# Mutating a minibinder against SsrA-binding protein

A tryptophan sits on a strand of bacterial SsrA-binding protein, in a site that also includes charged side chains and a glycine-rich loop. An 89-residue helical minibinder is modelled against this surface.

Target sequence: MAKPSKKENLEPGMTLIATNRRASFDYELGERFEAGLVLLGSEVKSLRSRAVGISEAWASIVQGEAYIEGMRISILDHAAYGHTQERRSRKLLLHRKEILALEKAIDRGGMTVVATRLYFRNGKAKIELAIARGKRKTDKREAIKDRDAAREAQILMREKNR

Starting binder: EEEEAIEELLAILRRFLRDRALRSLERFLAFFLRKHPDISRAELKFIWNEVAYRFRKEMKKAGRLDRRYYRALIEFRHALFDIFRRARR

Structure prediction before any mutation:
């Protein structure tokens, strides 16, 4: 299968920075939310250079405020003492109703909130969040079955051609 | 199985909240992952989500859903997946 082409259907005013391609493999993804980010000027520069990682990023709600954790923004310039700051907690900008919805989802068993996309929209940094259910052991076995089924299909195709 | 792994990891997390000893945490987590050599990243994320949920529920009932809890949770998760990545080699 050919790798998907570069995204040609960008929304107006949107510039994609990063995508969490592993999210659908690790989780069952549900409702999505767009959040703003409170960033330092140096971090905005890093985003423009795509020096970021969101594959381990997740959202938390603490005392009515939303934060993104595990998001890495590399410091490109002379901020040597800021290397440990690359994974600092960053405040998310969401409407109150959205924060309540996310908190409710987190309070349900097995639910988390993961980052799926990072982009600029109209010059402002935005992050797409998804309510996500971790896959059970059964779901892991299904993923293994899919790989085994693909190999089995290849074997059957060879036997058919014999 | 999953339940055993969940309870083991939850016990380590409770200990970490109590003593905040990062080096001890790393040793316990390394040992946990050695006990579960077949664990996948997806399975570990599932187990972690269940651990985090149970831990949050405990802390909420105790009125301890505070910054100490929050910082312990973040540090714990970071250490768990950092060690998992290294252990897979």
């Amino acid at each position: 299968m050919a790798k998907p082409s570069k995204k040609e259907n960008l929304e107006p005013g949107m510039t994609l920075i990063a995508t969490n391609r592993r999210a659908s493999f690790d989780y069952e993804l549900g409702e999505r939310f767009e959040a703003g980010l409170v960033l330092l000027g140096s971090e905005v520069k890093s985003l423009r250079s795509r020096a970021v990682g969101i594959s381990e990023a997740w959202a938390s709600i603490v005392q009515g405020e939303a934060y993104i954790e595990g998001m890495r923004i590399s410091i490109l310039d002379h901020a040597a003492y800021g290397h440990t700051q690359e994974r600092r907690s960053r405040k998310l900008l969401l409407h109150r109703k959205e924060i309540l919805a996310l908190e409710k989802a987190i309070d349900r068993g097995g639910m988390t909130v993961v980052a799926t996309r990072l982009y600029f929209r109209n010059g402002k940094a935005k992050i797409e969040l998804a309510i996500a259910r971790g896959k059970r052991k059964t779901d892991k076995r299904e993923a293994i079955k899919d790989r085994d089924a693909a190999r089995e299909a290849q074997i059957l195709m060879r036997e058919k051609n014999r | 199985e999953e339940e055993e792994a969940i309870e083991e990891l939850l016990a380590i997390l409770r200990r970490f909240l109590r003593d905040r000893a990062l080096r001890s945490l790393e040793r316990f987590l390394a040992f946990f992952l050695r006990k579960h050599p077949d664990i996948s990243r997806a399975e570990l994320k599932f187990i972690w989500n269940e651990v985090a949920y149970r831990f949050r529920k405990e802390m909420k009932k105790a009125g301890r859903l505070d910054r100490r809890y929050y910082r312990a949770l973040i540090e714990f998760r970071h250490a768990l997946f950092d060690i998992f990545r290294r252990a897979r080699r």

Nothing here is measured: structures and outcomes alike are computed predictions. Each variant is made from, and compared with, the best design so far, called the incumbent. Residues belong to the binder unless marked as the target's.

## Glu1 to Tyr, Ile74 to Arg

Problem: Terminal Glu1 has no steady partner, while Ile74 in helix 4 rests against target Glu69. Do these mutations weaken predicted binding?

Solution: Yes, they weaken it, and the starting design stays. The variant cannot be placed reliably, so contacts offer no explanation.

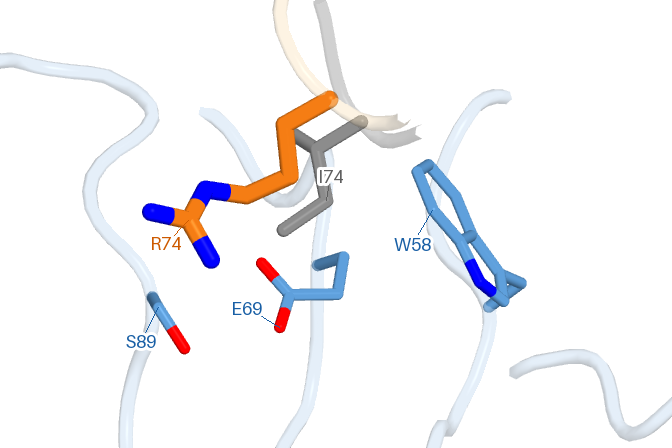
Ile74 to Arg, old side chain gray and new orange, with target Trp58, Glu69 and Ser89 in blue. Each close-up shows one of several predicted models, with close polar atoms joined by dashes; the text goes by what most predictions agree on, which may be fewer bonds.

## Arg41 to Pro, Lys45 to Arg

Problem: In helix 3, Arg41 pairs with target Glu56 near target Arg22, and Lys45 pairs with target Asp26 while touching target Tyr27. How does predicted affinity change?

Solution: It falls, and no dependable pose emerges. Proline cannot keep the salt bridge and may distort the helix.

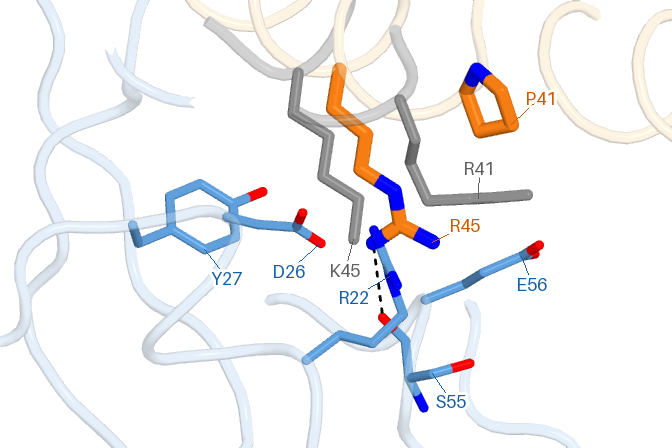
Arg41 to Pro and Lys45 to Arg, with target Arg22, Asp26, Tyr27 and Glu56.

## Arg56 to Tyr, His78 to Ile

Problem: Arg56 in helix 3 forms salt bridges with target Glu103 and Asp107; His78 in helix 4 hydrogen-bonds to target Arg87. Does modelled binding go down?

Solution: Yes, a long way, leaving the binder's placement uncertain. Removing a positive charge from an acidic patch is a plausible cause.

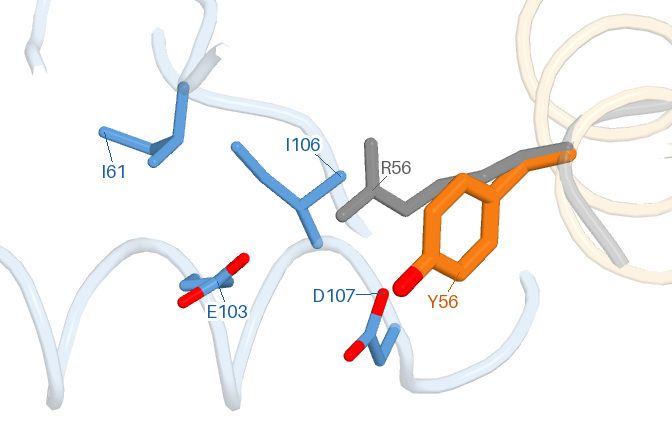
Arg56 to Tyr, overlaid on the earlier pose, with target Glu103, Ile106 and Asp107.

## Lys45 to Leu, Phe46 to Tyr

Problem: In helix 3, Lys45 pairs with target Asp26, and Phe46 lies along target Gly134, Lys135 and Arg136. Predicted gain, loss or wash?

Solution: A gain, making this the incumbent. Leu45 rests against target Asp26 and Tyr27, and Tyr46 against target Arg136. Target Glu56 gains a salt bridge from Arg85 and loses a backbone hydrogen bond from Arg77. Nonpolar packing seems an adequate replacement for charge at position 45, though either mutation could drive the gain.

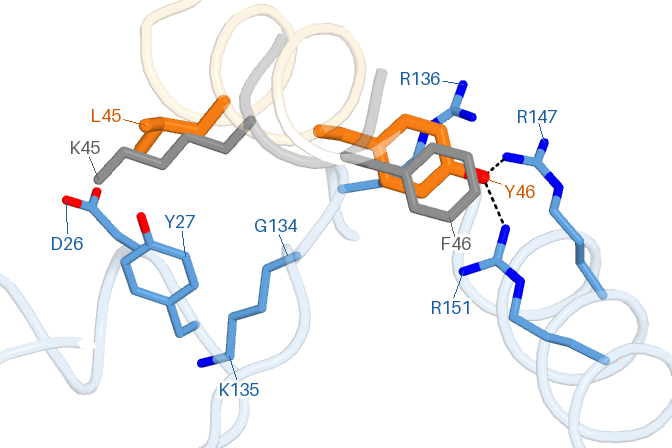
Lys45 to Leu and Phe46 to Tyr, with target Asp26, Tyr27 and Arg136.

## Glu50 to Lys, Arg85 to Leu

Problem: Glu50 in helix 3 lacks a steady partner; Arg85 in helix 4 pairs with target Glu56. What is the expected affinity change?

Solution: A decrease. Lys50 finds no partner, Leu85 only grazes target Glu56, and Glu2 loses a salt bridge to target Arg136. The lost charge pairing probably contributes.

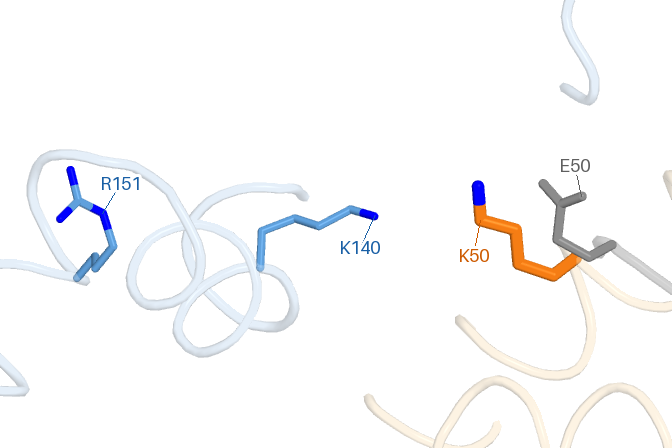
Glu50 to Lys, with target Lys140 and Arg151.

## Arg56 to Phe, Tyr70 to Phe

Problem: Arg56 bridges to target Glu103 and Asp107 and hydrogen-bonds to the backbone of target Ile61. Tyr70 in helix 4 touches target Val62. Is the predicted effect beneficial, detrimental or neutral?

Solution: Strongly detrimental, with no trustworthy pose. An aromatic ring again seems a poor substitute for Arg56, although Tyr70's missing hydroxyl may also matter.

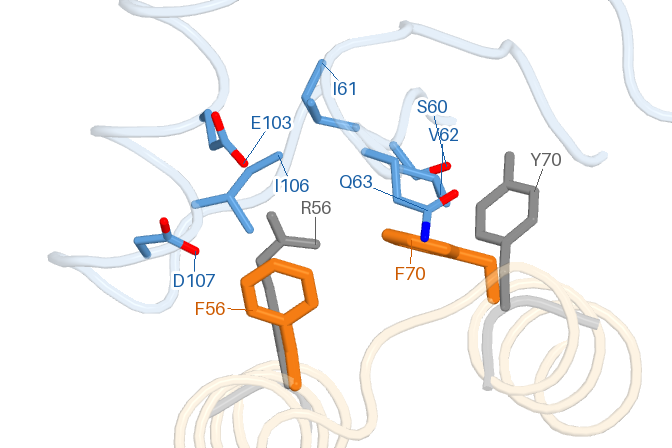
Arg56 to Phe and Tyr70 to Phe, overlaid on the earlier pose, with target Val62, Glu103 and Asp107.

## Ala42 to Gly, Asn49 to Ala

Problem: In helix 3, Ala42 brushes target Lys135 and Asn49 leans on target Thr112. Is this variant predicted to bind more weakly?

Solution: No, far more strongly, and it becomes the incumbent. Gly42 skims target Asp26, Gly134 and Lys135, while Ala49 meets target Gly110. Glu43 gains a backbone-to-backbone hydrogen bond with target Lys135, and Tyr46 reaches target Gly110 and Arg133, though Lys60 loses its bridge to target Asp107. Together, the smaller residues probably let the helix settle closer.

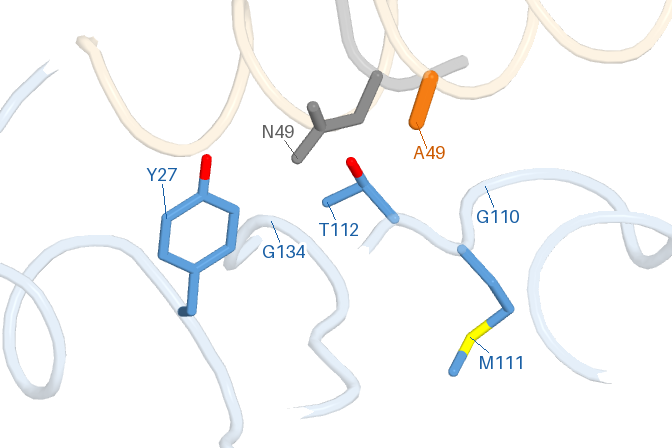
Asn49 to Ala, with target Gly110, Met111 and Thr112.

## Lys60 to Arg, His78 to Leu

Problem: Lys60 in helix 3 now has no steady partner, and His78 rests against target Arg87. What happens to predicted affinity?

Solution: It rises, and both mutations carry forward. Arg60 pairs with target Asp107, and Leu78 lies against target Trp58 and Arg87. Asp82 gains a bridge to target Arg87, while Arg56 trades target Glu103 for the backbone of target Ile106. Arginine's reach and leucine's fit against the tryptophan ring may both help.

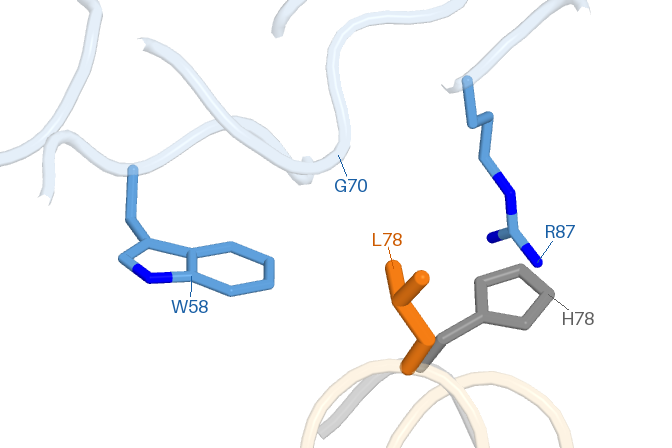
His78 to Leu, with target Trp58, Gly70 and Arg87.

## Arg15 to Gly, Arg77 to His

Problem: Arg15 in helix 1 makes no lasting target contact; Arg77 in helix 4 lies on target Trp58. Does computed binding go down?

Solution: No, it stays about level, and the incumbent remains. Gly15 is unengaged, and His77 keeps the tryptophan contact, which apparently suffices even as Asp82's bridge disappears.

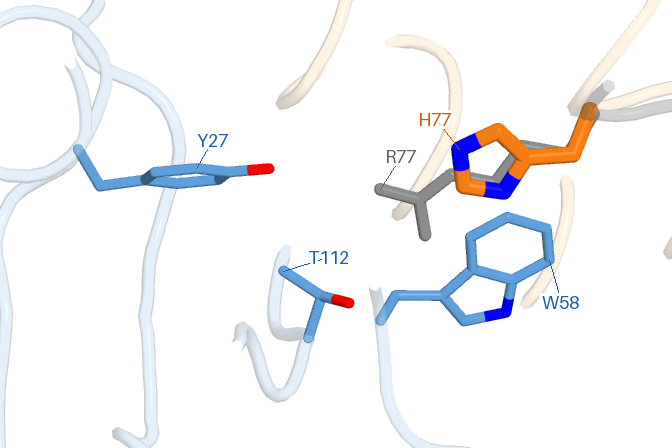
Arg77 to His, with target Tyr27, Trp58 and Thr112.

## Tyr53 to Ala, Arg77 to His

Problem: Tyr53 in helix 3 covers target Asp107, Arg108 and Gly109, and Arg77 touches target Trp58. Is the prediction a gain, loss or wash?

Solution: A wash, so neither is kept. Ala53 makes only glancing contact and His77 stays on the tryptophan. Ala49 reaches target Met111 and Arg56 regains target Glu103, perhaps offsetting the lost ring.

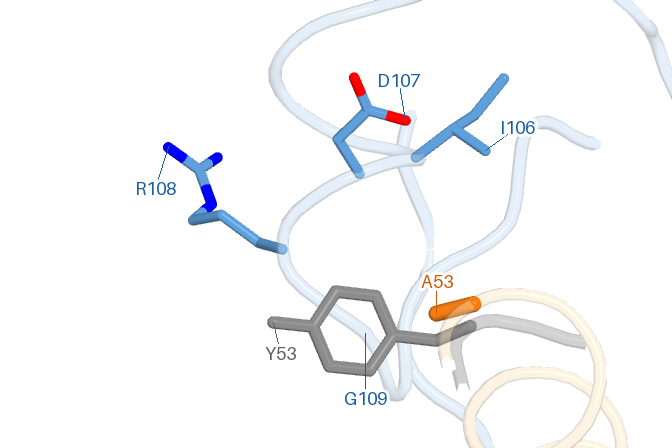
Tyr53 to Ala, with target Ile106 through Gly109.

## Gly42 to Met, Glu50 to Asp

Problem: Gly42 skims target Asp26, Gly134 and Lys135. Glu50 now touches target Gly109 and hydrogen-bonds to the backbone of target Gly110. What affinity change is expected?

Solution: A large decrease. Met42 presses on target Asp26 and Tyr27, Asp50 pairs with target Arg136 and Lys137, and the binder shifts. Bulk at position 42 may displace the helix, outweighing the new contacts.

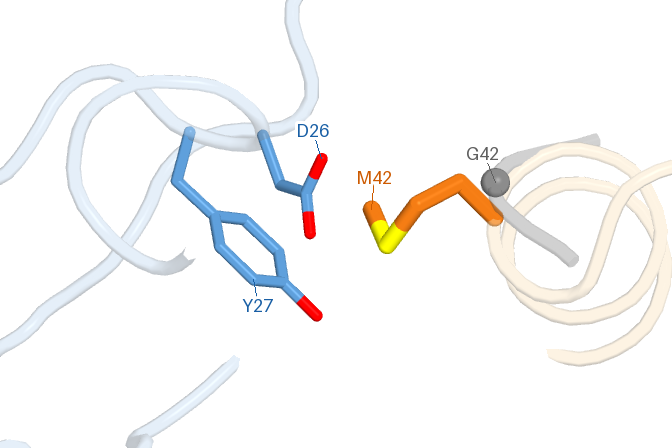
Gly42 to Met, with the old binder overlaid on the new pose, beside target Asp26 and Tyr27.

## Leu73 to Met, Arg77 to His

Problem: In helix 4, Leu73 has no stable target contact and Arg77 meets target Trp58. Which label fits the prediction: beneficial, detrimental or neutral?

Solution: Neutral, so the incumbent stands. Met73 stays unengaged and His77 preserves the packing, which may explain the tie, although Arg41 loses its bridge to target Glu56.

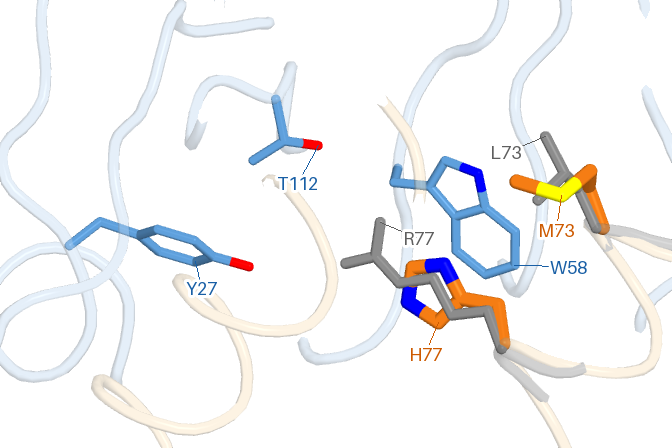
Leu73 to Met and Arg77 to His, with target Tyr27, Trp58 and Thr112.

## Tyr70 to Ala, Leu78 to Val

Problem: Tyr70 touches target Val62, and Leu78 touches target Trp58 and Arg87. Do these mutations make a weaker predicted binder?

Solution: Yes, much weaker. Neither new residue holds a target contact, and Asp82's bridge goes too. The shorter side chains probably leave helix 4 poorly supported.

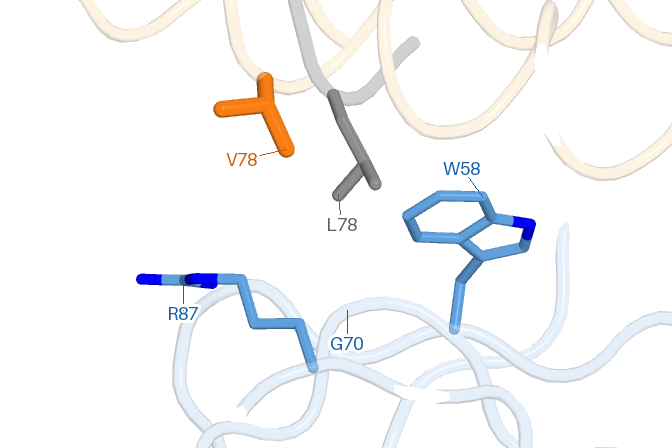
Leu78 to Val, with target Trp58, Gly70 and Arg87.

## Ala49 to Leu, Arg60 to Val

Problem: Ala49 sits against target Gly110, and Arg60 pairs with target Asp107. How does predicted affinity respond?

Solution: It falls. Leu49 adds contact with target Thr112, but Val60 has no partner and Glu43 loses its hydrogen bonds to the target backbone. Crowding at 49, lost charge at 60, or both could be responsible.

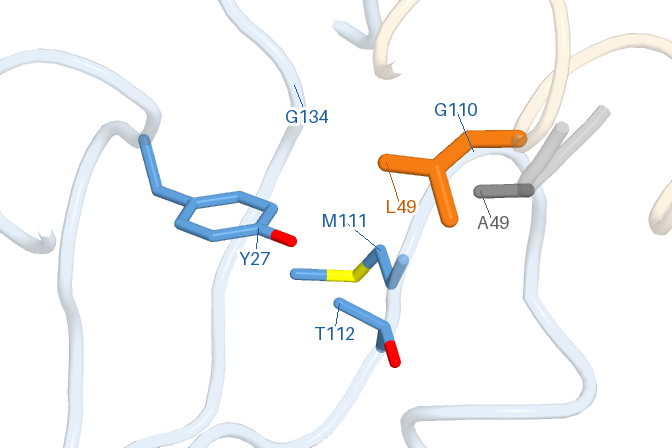
Ala49 to Leu, with target Tyr27, Gly110 and Thr112.

## Arg60 to His, Arg77 to Tyr

Problem: Arg60 bridges to target Asp107, while Arg77 rests on target Trp58. Does modelled binding drop?

Solution: Yes, sharply. Tyr77 keeps the tryptophan contact and hydrogen-bonds to the backbone of target Glu56, but His60 is unengaged, and Glu43 and Arg56 lose bonds to the backbone of target Lys137 and Ile106, respectively. Histidine is probably too short and too weakly charged to replace Arg60, though tyrosine's bulk may contribute.

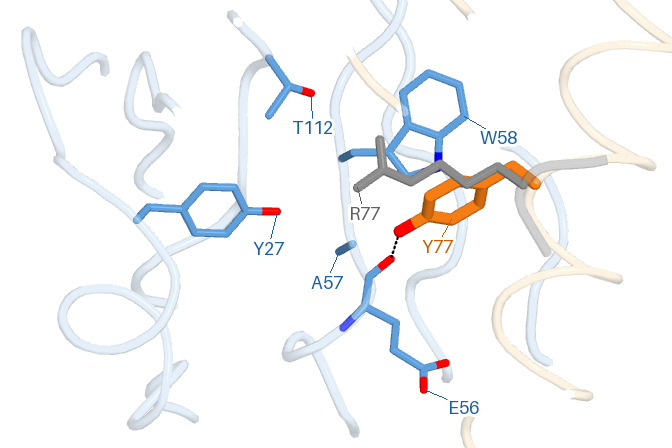
Arg77 to Tyr, with target Tyr27, Glu56 and Trp58.

## Glu43 to His, Arg56 to Leu

Problem: Glu43 in helix 3 hydrogen-bonds to the backbone of target Lys135 and Lys137, and Arg56 engages target Ile106 and Asp107. Computed gain, loss or wash?

Solution: A large loss. His43 retains only target Lys137, Leu56 has no steady partner, and the pose moves. Losing Arg56's charge again looks costly, though no variant isolates it.

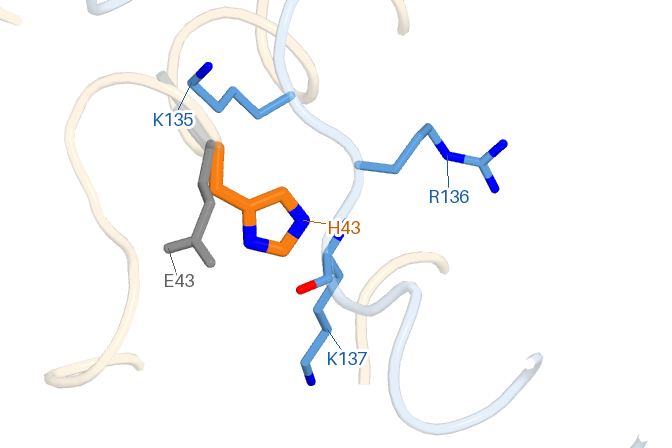
Glu43 to His, with target Lys135, Arg136 and Lys137.

## What this target wants

The best design carries Ala42 to Gly, Lys45 to Leu, Phe46 to Tyr, Asn49 to Ala, Lys60 to Arg and His78 to Leu. It is predicted to bind far better than the start, with a confidently modelled interface.

Final binder: EEEEAIEELLAILRRFLRDRALRSLERFLAFFLRKHPDISRGELLYIWAEVAYRFRKEMRKAGRLDRRYYRALIEFRLALFDIFRRARR

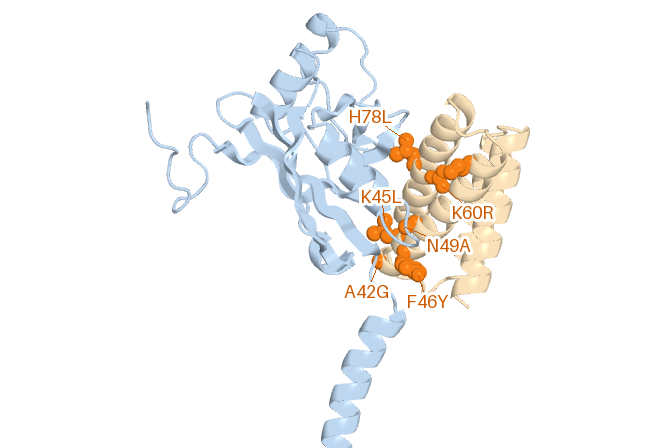
The final complex, target pale blue and binder pale orange, with mutated side chains as orange spheres.

Because mutations come in pairs, individual roles are inferences. Along helix 3, the predictions favor small residues at 42 and 49, leucine and tyrosine packing at 45 and 46, and Glu43 bonded to the target backbone. They also favor arginines at 56 and 60, facing target Asp107.

On helix 4, they favor Tyr70 against target Val62, Ile74 and Leu78 against target Trp58, and Arg85 paired with target Glu56. Histidine at 77 and alanine at 53 appear tolerated.

The predictions argue against proline at 41, bulk at 42 or 49, uncharged replacements at 56, 60 or 85, and shortening 70 and 78 together.